Client: A tyrosine on one of the target's loops lies against side chains from two helices of my 72-residue minibinder. The target is a DUF1934 domain-containing protein from Fusobacteriota.

Target sequence: MKLRVKTTDSFGENYDKTFEATKEESNVGIKYTYSDEHAKVRIFILKDKIQIIRDGDIRSNKLLKENQKTSFAYKASYMSRNFEIFTKSLTIVDKKISAVYSIFEEDEILNELTLDIIEL

Starting binder: DEEEEERRRRRGAPSEDIIDLAALIPYLRRRLARGDLSAREREEDREMARKAAAMLASLAAASGVTVSVDLD

Predicted complex (target, then binder):
Amino acid sequence: MKLRVKTTDSFGENYDKTFEATKEESNVGIKYTYSDEHAKVRIFILKDKIQIIRDGDIRSNKLLKENQKTSFAYKASYMSRNFEIFTKSLTIVDKKISAVYSIFEEDEILNELTLDIIEL
Amino acid sequence: DEEEEERRRRRGAPSEDIIDLAALIPYLRRRLARGDLSAREREEDREMARKAAAMLASLAAASGVTVSVDLD
């Protein structure tokens, strides 16, 4: 199936790509699996949260839950850290997920992002 | 604006890894400006920032993507 993934950030980056993905449904949620040029990606859509796992030269695990401070695990050859995420909004409706979140450490903001995941 | 989008499609778009890494570099550089770092901490952070920049360059080259990072 086709999955459109859009990301913008506070640095002006604008990412908009469509992938051929595998969708798995269960009574606990939806799992999308696809690969981009740098990682194998697993996205877990649950009732009130989203987990995004990237596995490549950079390994990362982002947890997004509306109005909560959650973790962003980041592992690469040059460092391994757990950053913090705050999700200002998270909407999970019919084949579209929308999120607005920030990444920070010790109250210092690294980035502010939007994310849209659209099943086509 | 259509012409710009078409150029991006031809060159490839940055991945999520490039987006995250591009934000990390200016953050690491701001940490180096802290007055409370020891000489060891400063050298460790400097080396980390160098390796992060090298990784960004490698990922961008492999994707055919030019990344603009504001390092003010």

Consultant: That is target Y78, which meets binder L21, K51, A52 and M55. Binder helix 2 runs across the target's strands, while helix 3 reaches the loops bearing target Y78 and H38. Every structure and outcome here is computed, not measured at the bench. Residues belong to the binder unless I assign them to the target.

Client: What is the verdict on D20P/K51Q/S63N: tighter, looser or the same?

Consultant: Far looser, by prediction, with no reliable placement on the target. Originally, D20 forms a salt bridge with target K62, K51 rests on target Y78, and S63 hydrogen-bonds to target E37 and H38. Proline removes a charge and may distort helix 2, though the other mutations could contribute.

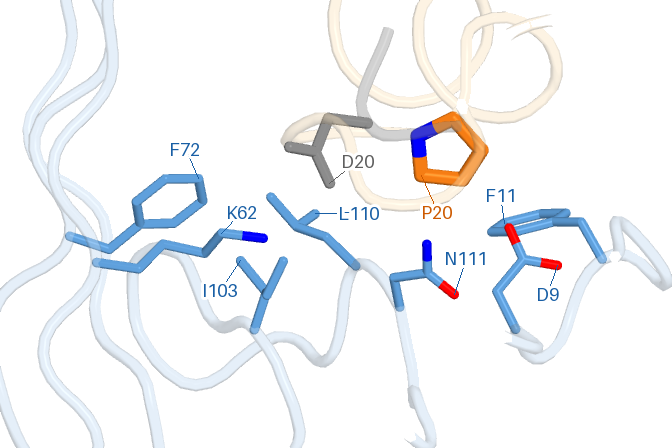
D20P near target K62 and F72, with the old side chain gray, the new one orange and target residues blue. The close-ups each come from a single predicted structure, whose polar contacts are dashed; some don't hold up in repeat predictions, and the text doesn't count them.

Client: Could R7W/P14L give a tighter hold?

Consultant: No, the predicted hold stays similar, so the start remains the current lead. Position 7 makes no lasting contact, and position 14 only grazes the target with either side chain. The contact of I19 with target E13 and the hydrogen bond from S63 to target H38 disappear without evident cost.

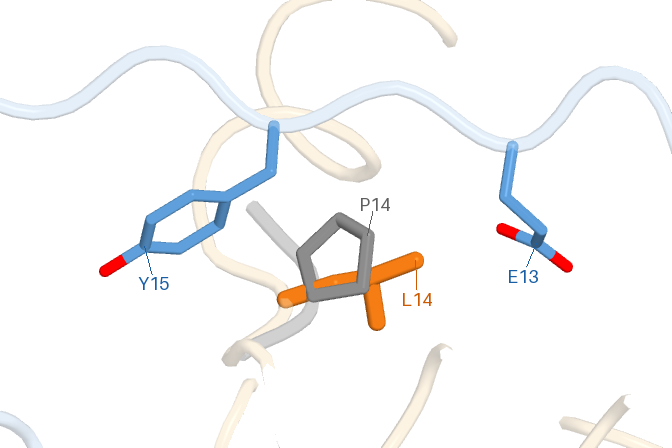
P14L beside target E13 and Y15.

Client: Does M48H/M55E bind more or less avidly than the current lead?

Consultant: Far less avidly, as modelled, and without a dependable bound structure. M48 lies against target M79, and M55 against target D57 and Y78. Glutamate at 55 may be repelled by that aspartate, but its effect cannot be separated from that of M48H.

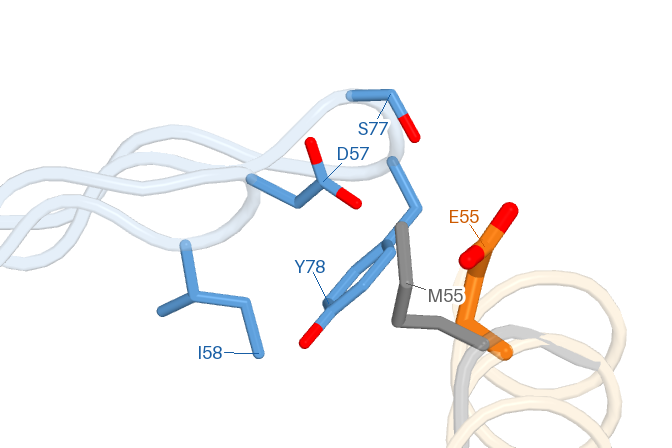
M55E with target D57, I58 and Y78.

Client: Does I19T/A52V/L59D weaken binding?

Consultant: Yes, predicted binding falls sharply, and the new contacts are uncertain. In the current lead, I19 covers target T7, D9, E13 and Y15, A52 meets target Y78, and L59 leans on target H38. Making two greasy side chains polar probably sacrifices packing, while valine may crowd the tyrosine.

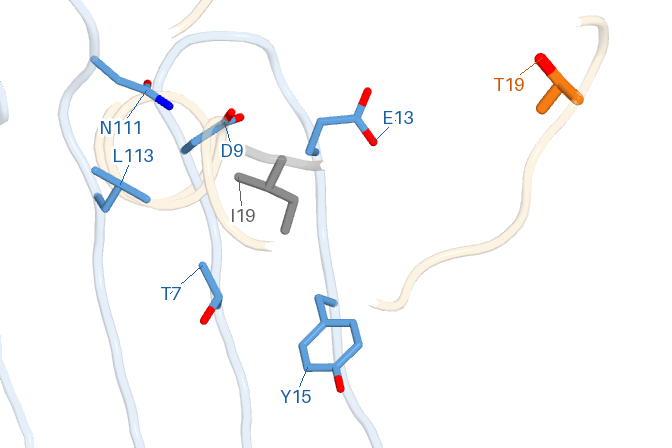
I19T, with the variant laid onto the earlier pose, near target T7, D9, E13 and Y15.

Client: Does E2R/L24I make this a weaker binder?

Consultant: No, a stronger one is predicted, and it becomes the current lead. Like leucine, I24 sits among target Y74, M79 and F83. Y27 gains contact with target F83, while L21 leaves target Y78. Isoleucine's branching may suit this hydrophobic patch better, though E2R, which has no stable contact, could also matter.

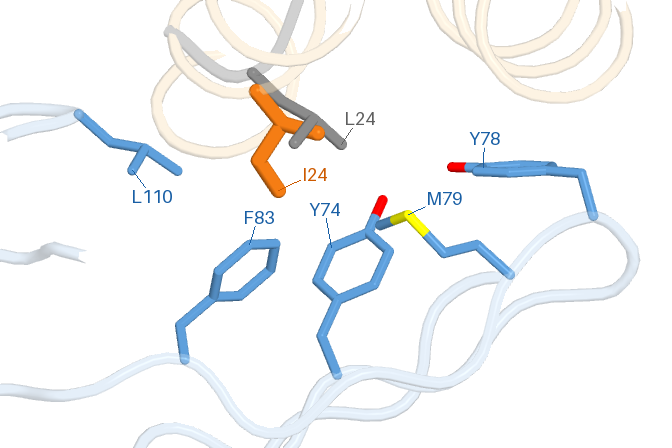
L24I among target Y74, M79 and F83.

Client: Is D17Y/L21F expected to enhance or reduce affinity?

Consultant: It is expected to reduce it. D17 pairs with target R54 and touches target I58, whereas tyrosine finds no lasting partner. F21 keeps target I58 and adds target Y78, which apparently does not repay the lost salt bridge.

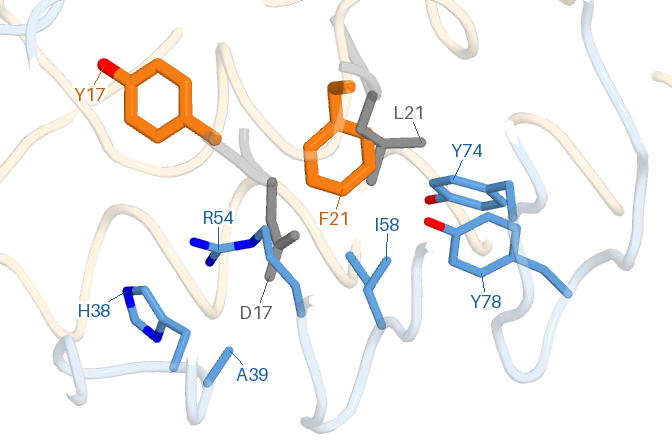
D17Y/L21F near target R54, I58 and Y78.

Client: Is I19M/A23I tighter, looser or the same?

Consultant: Looser, in the prediction. M19 keeps the old contacts and extends to target T8 and N14. I23 gives up alanine's contact with target F11, keeps target N111 and reaches target I103 and L110. Touching more residues need not mean fitting better, and position 23 may prefer a small side chain.

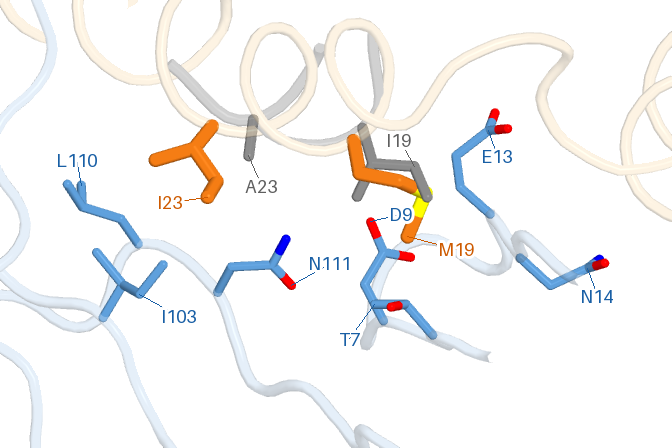
I19M/A23I with target N14, I103, L110 and N111.

Client: Could I24L/K51E/L59M tighten the hold?

Consultant: No, the modelled hold is looser. Positions 24 and 51 keep their neighbors. M59 still touches target H38 and adds target I58, but loses the backbone hydrogen bond to the histidine. That loss, the return to leucine or the charge reversal could each contribute.

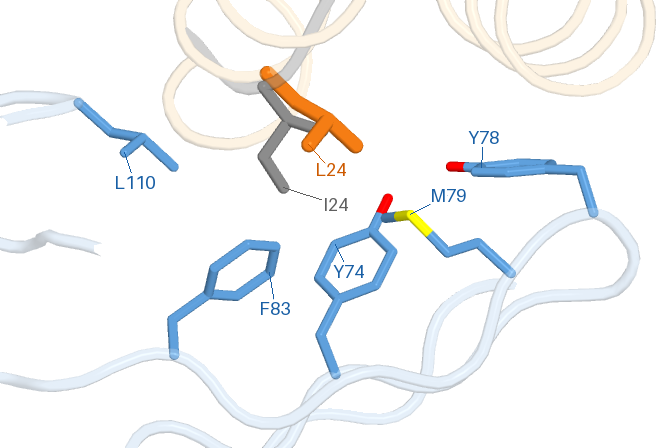
I24L among target Y74, M79 and F83.

Client: Would L28F/D45F bind less or more avidly?

Consultant: Less avidly, by prediction. L28 touches target M79; F28 keeps that contact and adds target Y78, while I24 loses target M79. D45 only skims target R81, and F45 has no stable partner. The ring at 28 may disturb the packing around it.

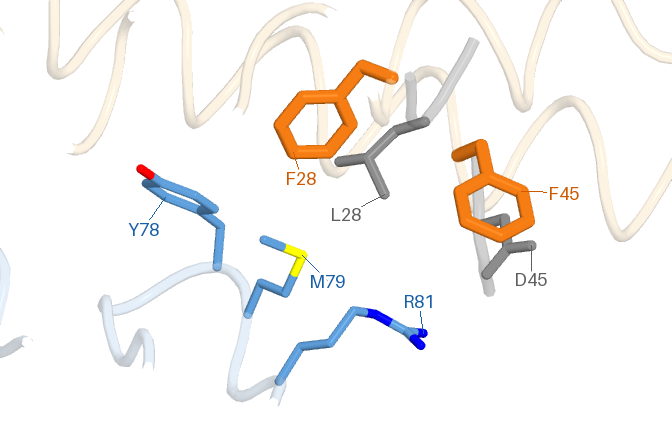
L28F/D45F near target Y78, M79 and R81.

Client: Does A13S/S15G weaken binding?

Consultant: Yes, it is predicted to. Position 13 is marginal either way, but glycine removes the hydrogen bond and packing between S15 and target H38. E16 and D20 gain salt bridges to target R54 without rescuing the variant, suggesting that the serine helps position this binder loop.

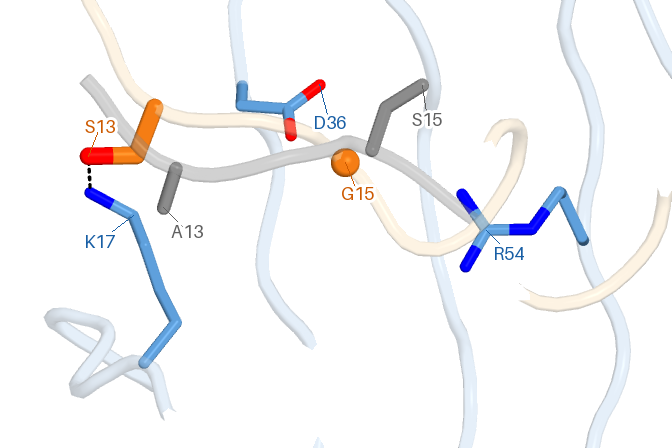
A13S/S15G, with the old binder laid onto the new pose, near target K17, D36 and R54.

Client: Is I19Y/A23Y a weaker binder?

Consultant: Yes, far weaker as computed, with no convincing docked arrangement. I19 lies on the target's strands, and A23 tucks against target F11 and N111. Two tyrosines probably need more room than this face of helix 2 has.

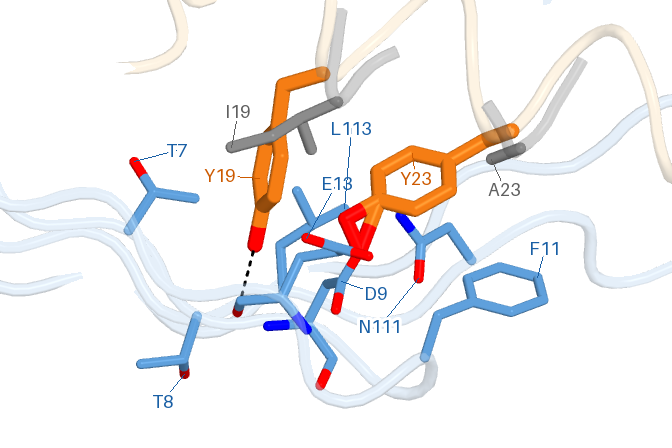
I19Y/A23Y with target D9, F11, E13 and N111.

Client: Should Y27F/R34E/K51I enhance or reduce affinity?

Consultant: A large reduction is expected, and the binder's placement becomes uncertain. Phenylalanine lacks the hydroxyl through which Y27 bonds to target E105. R34E turns a salt bridge with target E106 into possible repulsion, and K51I alters a neighbor of target Y78. The acidic patch plausibly needs its polar partners.

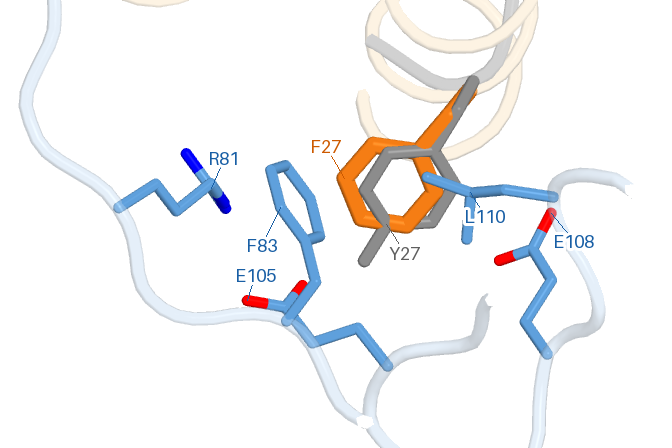
Y27F beside target F83, E105, E108 and L110.

Client: And the verdict on E3R/E16P/S63Q: tighter, looser or the same?

Consultant: Tighter, as predicted, making it the current lead. P16 loses glutamate's hydrogen bond to target T7 but stays against target Y15 and R54. Q63 rests against target E37 and H38, where serine made hydrogen bonds, and position 3 has no stable contact. Proline often suits a helix's first turn, so it may steady helix 2, but the contacts alone do not explain the gain.

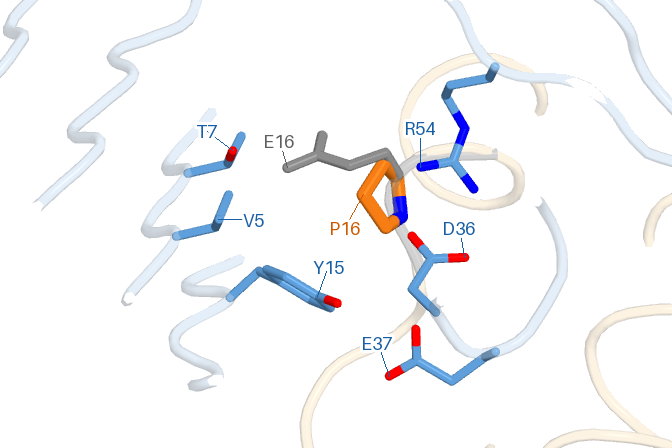
E16P near target T7, Y15 and R54.

Client: Could D17E/Y27W/Q63R give a tighter hold?

Consultant: No, the predicted hold is far looser. E17 keeps the negative charge yet loses the salt bridge to target R54. W27 adds target R81 but forfeits the hydrogen bond to target E105. R63 leaves target H38, and the backbone bond from L59 to that histidine also goes. These polar contacts seem to require precise geometry.

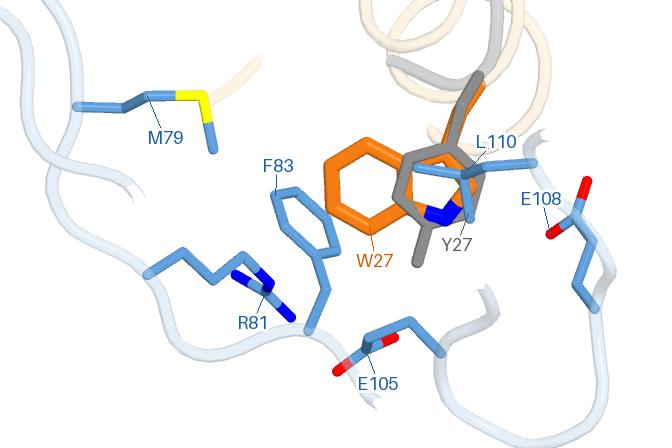
Y27W with target R81, F83 and E105.

Client: Does S15D/P16G/I24Y bind more or less avidly?

Consultant: Far less avidly, as modelled, with no trustworthy complex to inspect. Aspartate puts a negative charge where S15 touches target E37, and glycine may loosen the start of helix 2. Tyrosine may also overfill the space I24 occupies against target Y74 and F83.

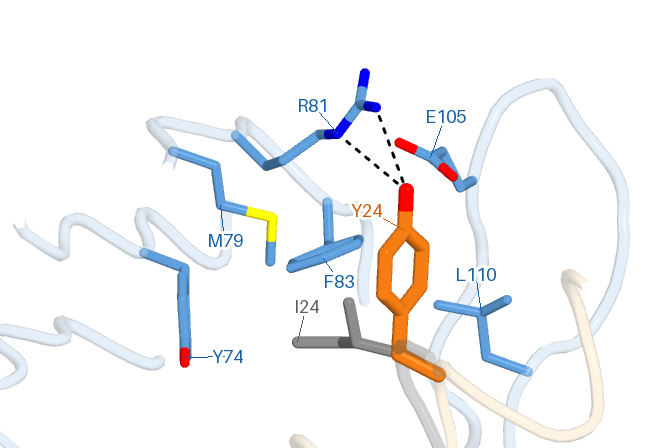
I24Y among target Y74, M79 and F83.

Client: Does L21Y/M55L/A62Y weaken binding?

Consultant: Yes, greatly, according to the prediction, which settles on no clear binding mode. L21 and A62 only brush the target, while M55 lies against target D57, I58 and Y78. Light contact need not mean room for a tyrosine, and branched leucine may fit poorly where methionine does well.

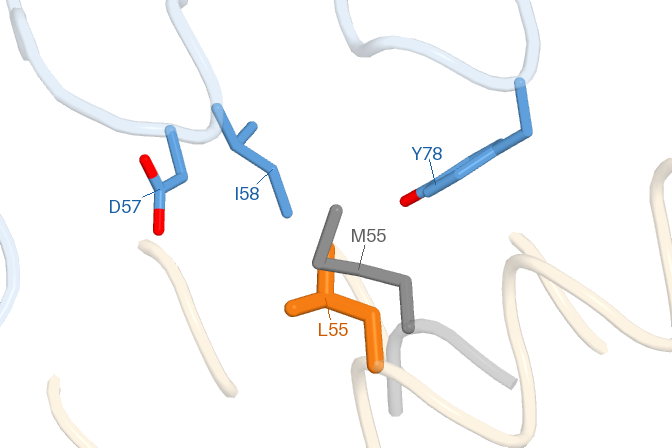
M55L beside target D57, I58 and Y78.

Client: Does A52L/M55L/L59A make a weaker binder?

Consultant: Yes, a far weaker one is predicted, its position unresolved. A52L adds bulk against target Y78, while L59A removes most of the side chain that meets target H38. M55L appears again, but never alone, so its share is unknown.

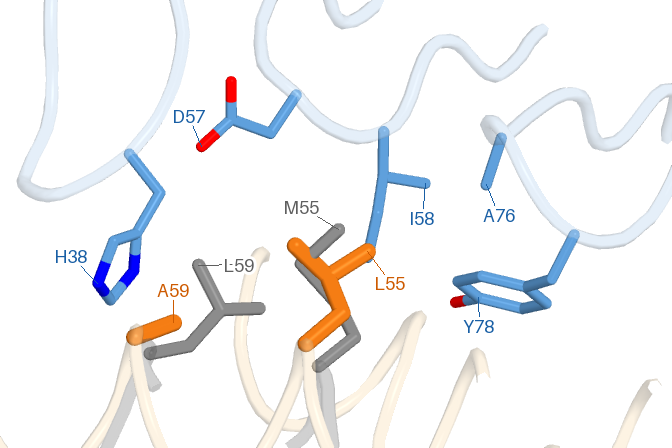
M55L/L59A, with the variant laid onto the earlier pose, near target H38, I58 and Y78.

Client: Is D17W/A23H/I24F expected to enhance or reduce affinity?

Consultant: To reduce it greatly, with no credible pose predicted. Tryptophan cannot replace the salt bridge from D17 to target R54. Rings at 23 and 24 may also crowd target F11, Y74 and F83, which the smaller side chains already touch.

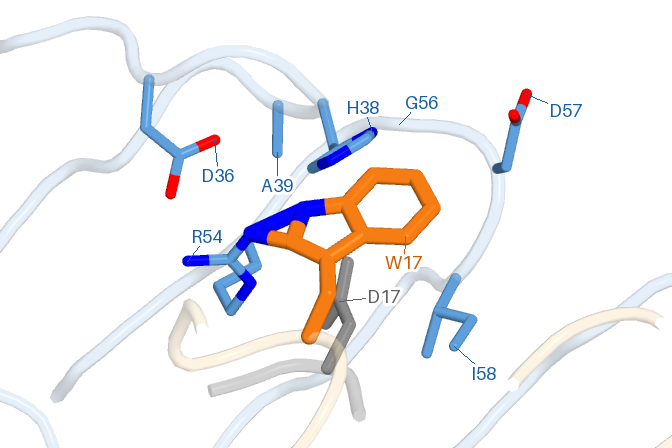
D17W near target H38, R54 and I58.

Client: Is E5K/M48T/M55H tighter, looser or the same?

Consultant: Tighter, by prediction, so it becomes the current lead. H55 keeps methionine's contacts with target D57, I58 and Y78 and adds a hydrogen bond to that tyrosine. T48 retains target M79 and also reaches target Y78, while position 5 has no stable contact. Fuller engagement of the tyrosine is a plausible cause, though no mutation is isolated.

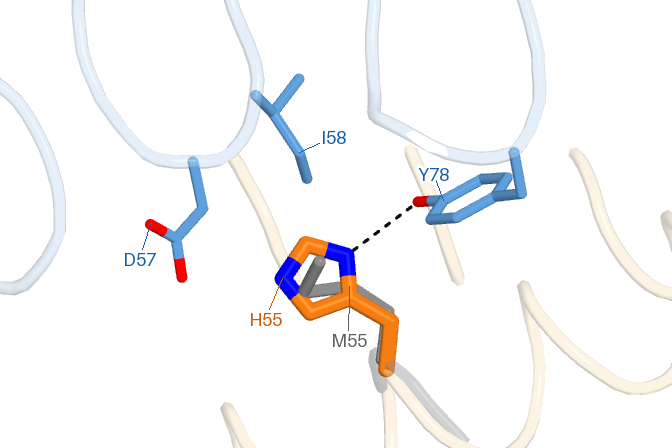
M55H beside target D57, I58 and Y78.

Client: Which design is best overall?

Consultant: That one, predicted to bind far better than the start, with a confidently modelled interface. It carries E2R/E3R/E5K/E16P/L24I/M48T/M55H/S63Q.

Final binder: DRREKERRRRRGAPSPDIIDLAAIIPYLRRRLARGDLSAREREEDRETARKAAAHLASLAAAQGVTVSVDLD

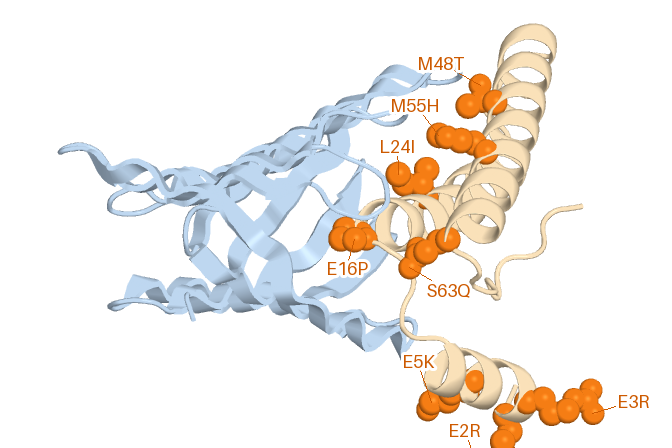
The whole final complex, with the target pale blue, the binder pale orange and side chains that differ from the start as orange spheres.

Client: What does this target want from a binder?

Consultant: The predictions favor compact nonpolar side chains along helix 2: I19 by target D9 and E13, A23 against target F11 and N111, and I24 against target Y74 and F83. Around them they favor matched polar partners: D17 for target R54, D20 for target K62, the Y27 hydroxyl for target E105, and R30 and R34 for target E108 and E106.

At the target's loops, they favor surrounding Y78 with binder T48, K51, a small A52 and a hydrogen-bonding H55. Target H38 is held by the binder's S15, L59 and Q63. Each improvement also replaces a helix 1 glutamate with a basic residue, so overall charge may help without direct contact.

They disfavor bulky rings at 19, 23 and 24, broken salt bridges, acids facing target acids, and loss of the leucine at 59. Proline appears acceptable at the start of helix 2 but risky within it. Because every variant combines mutations, these preferences at single positions remain inferences.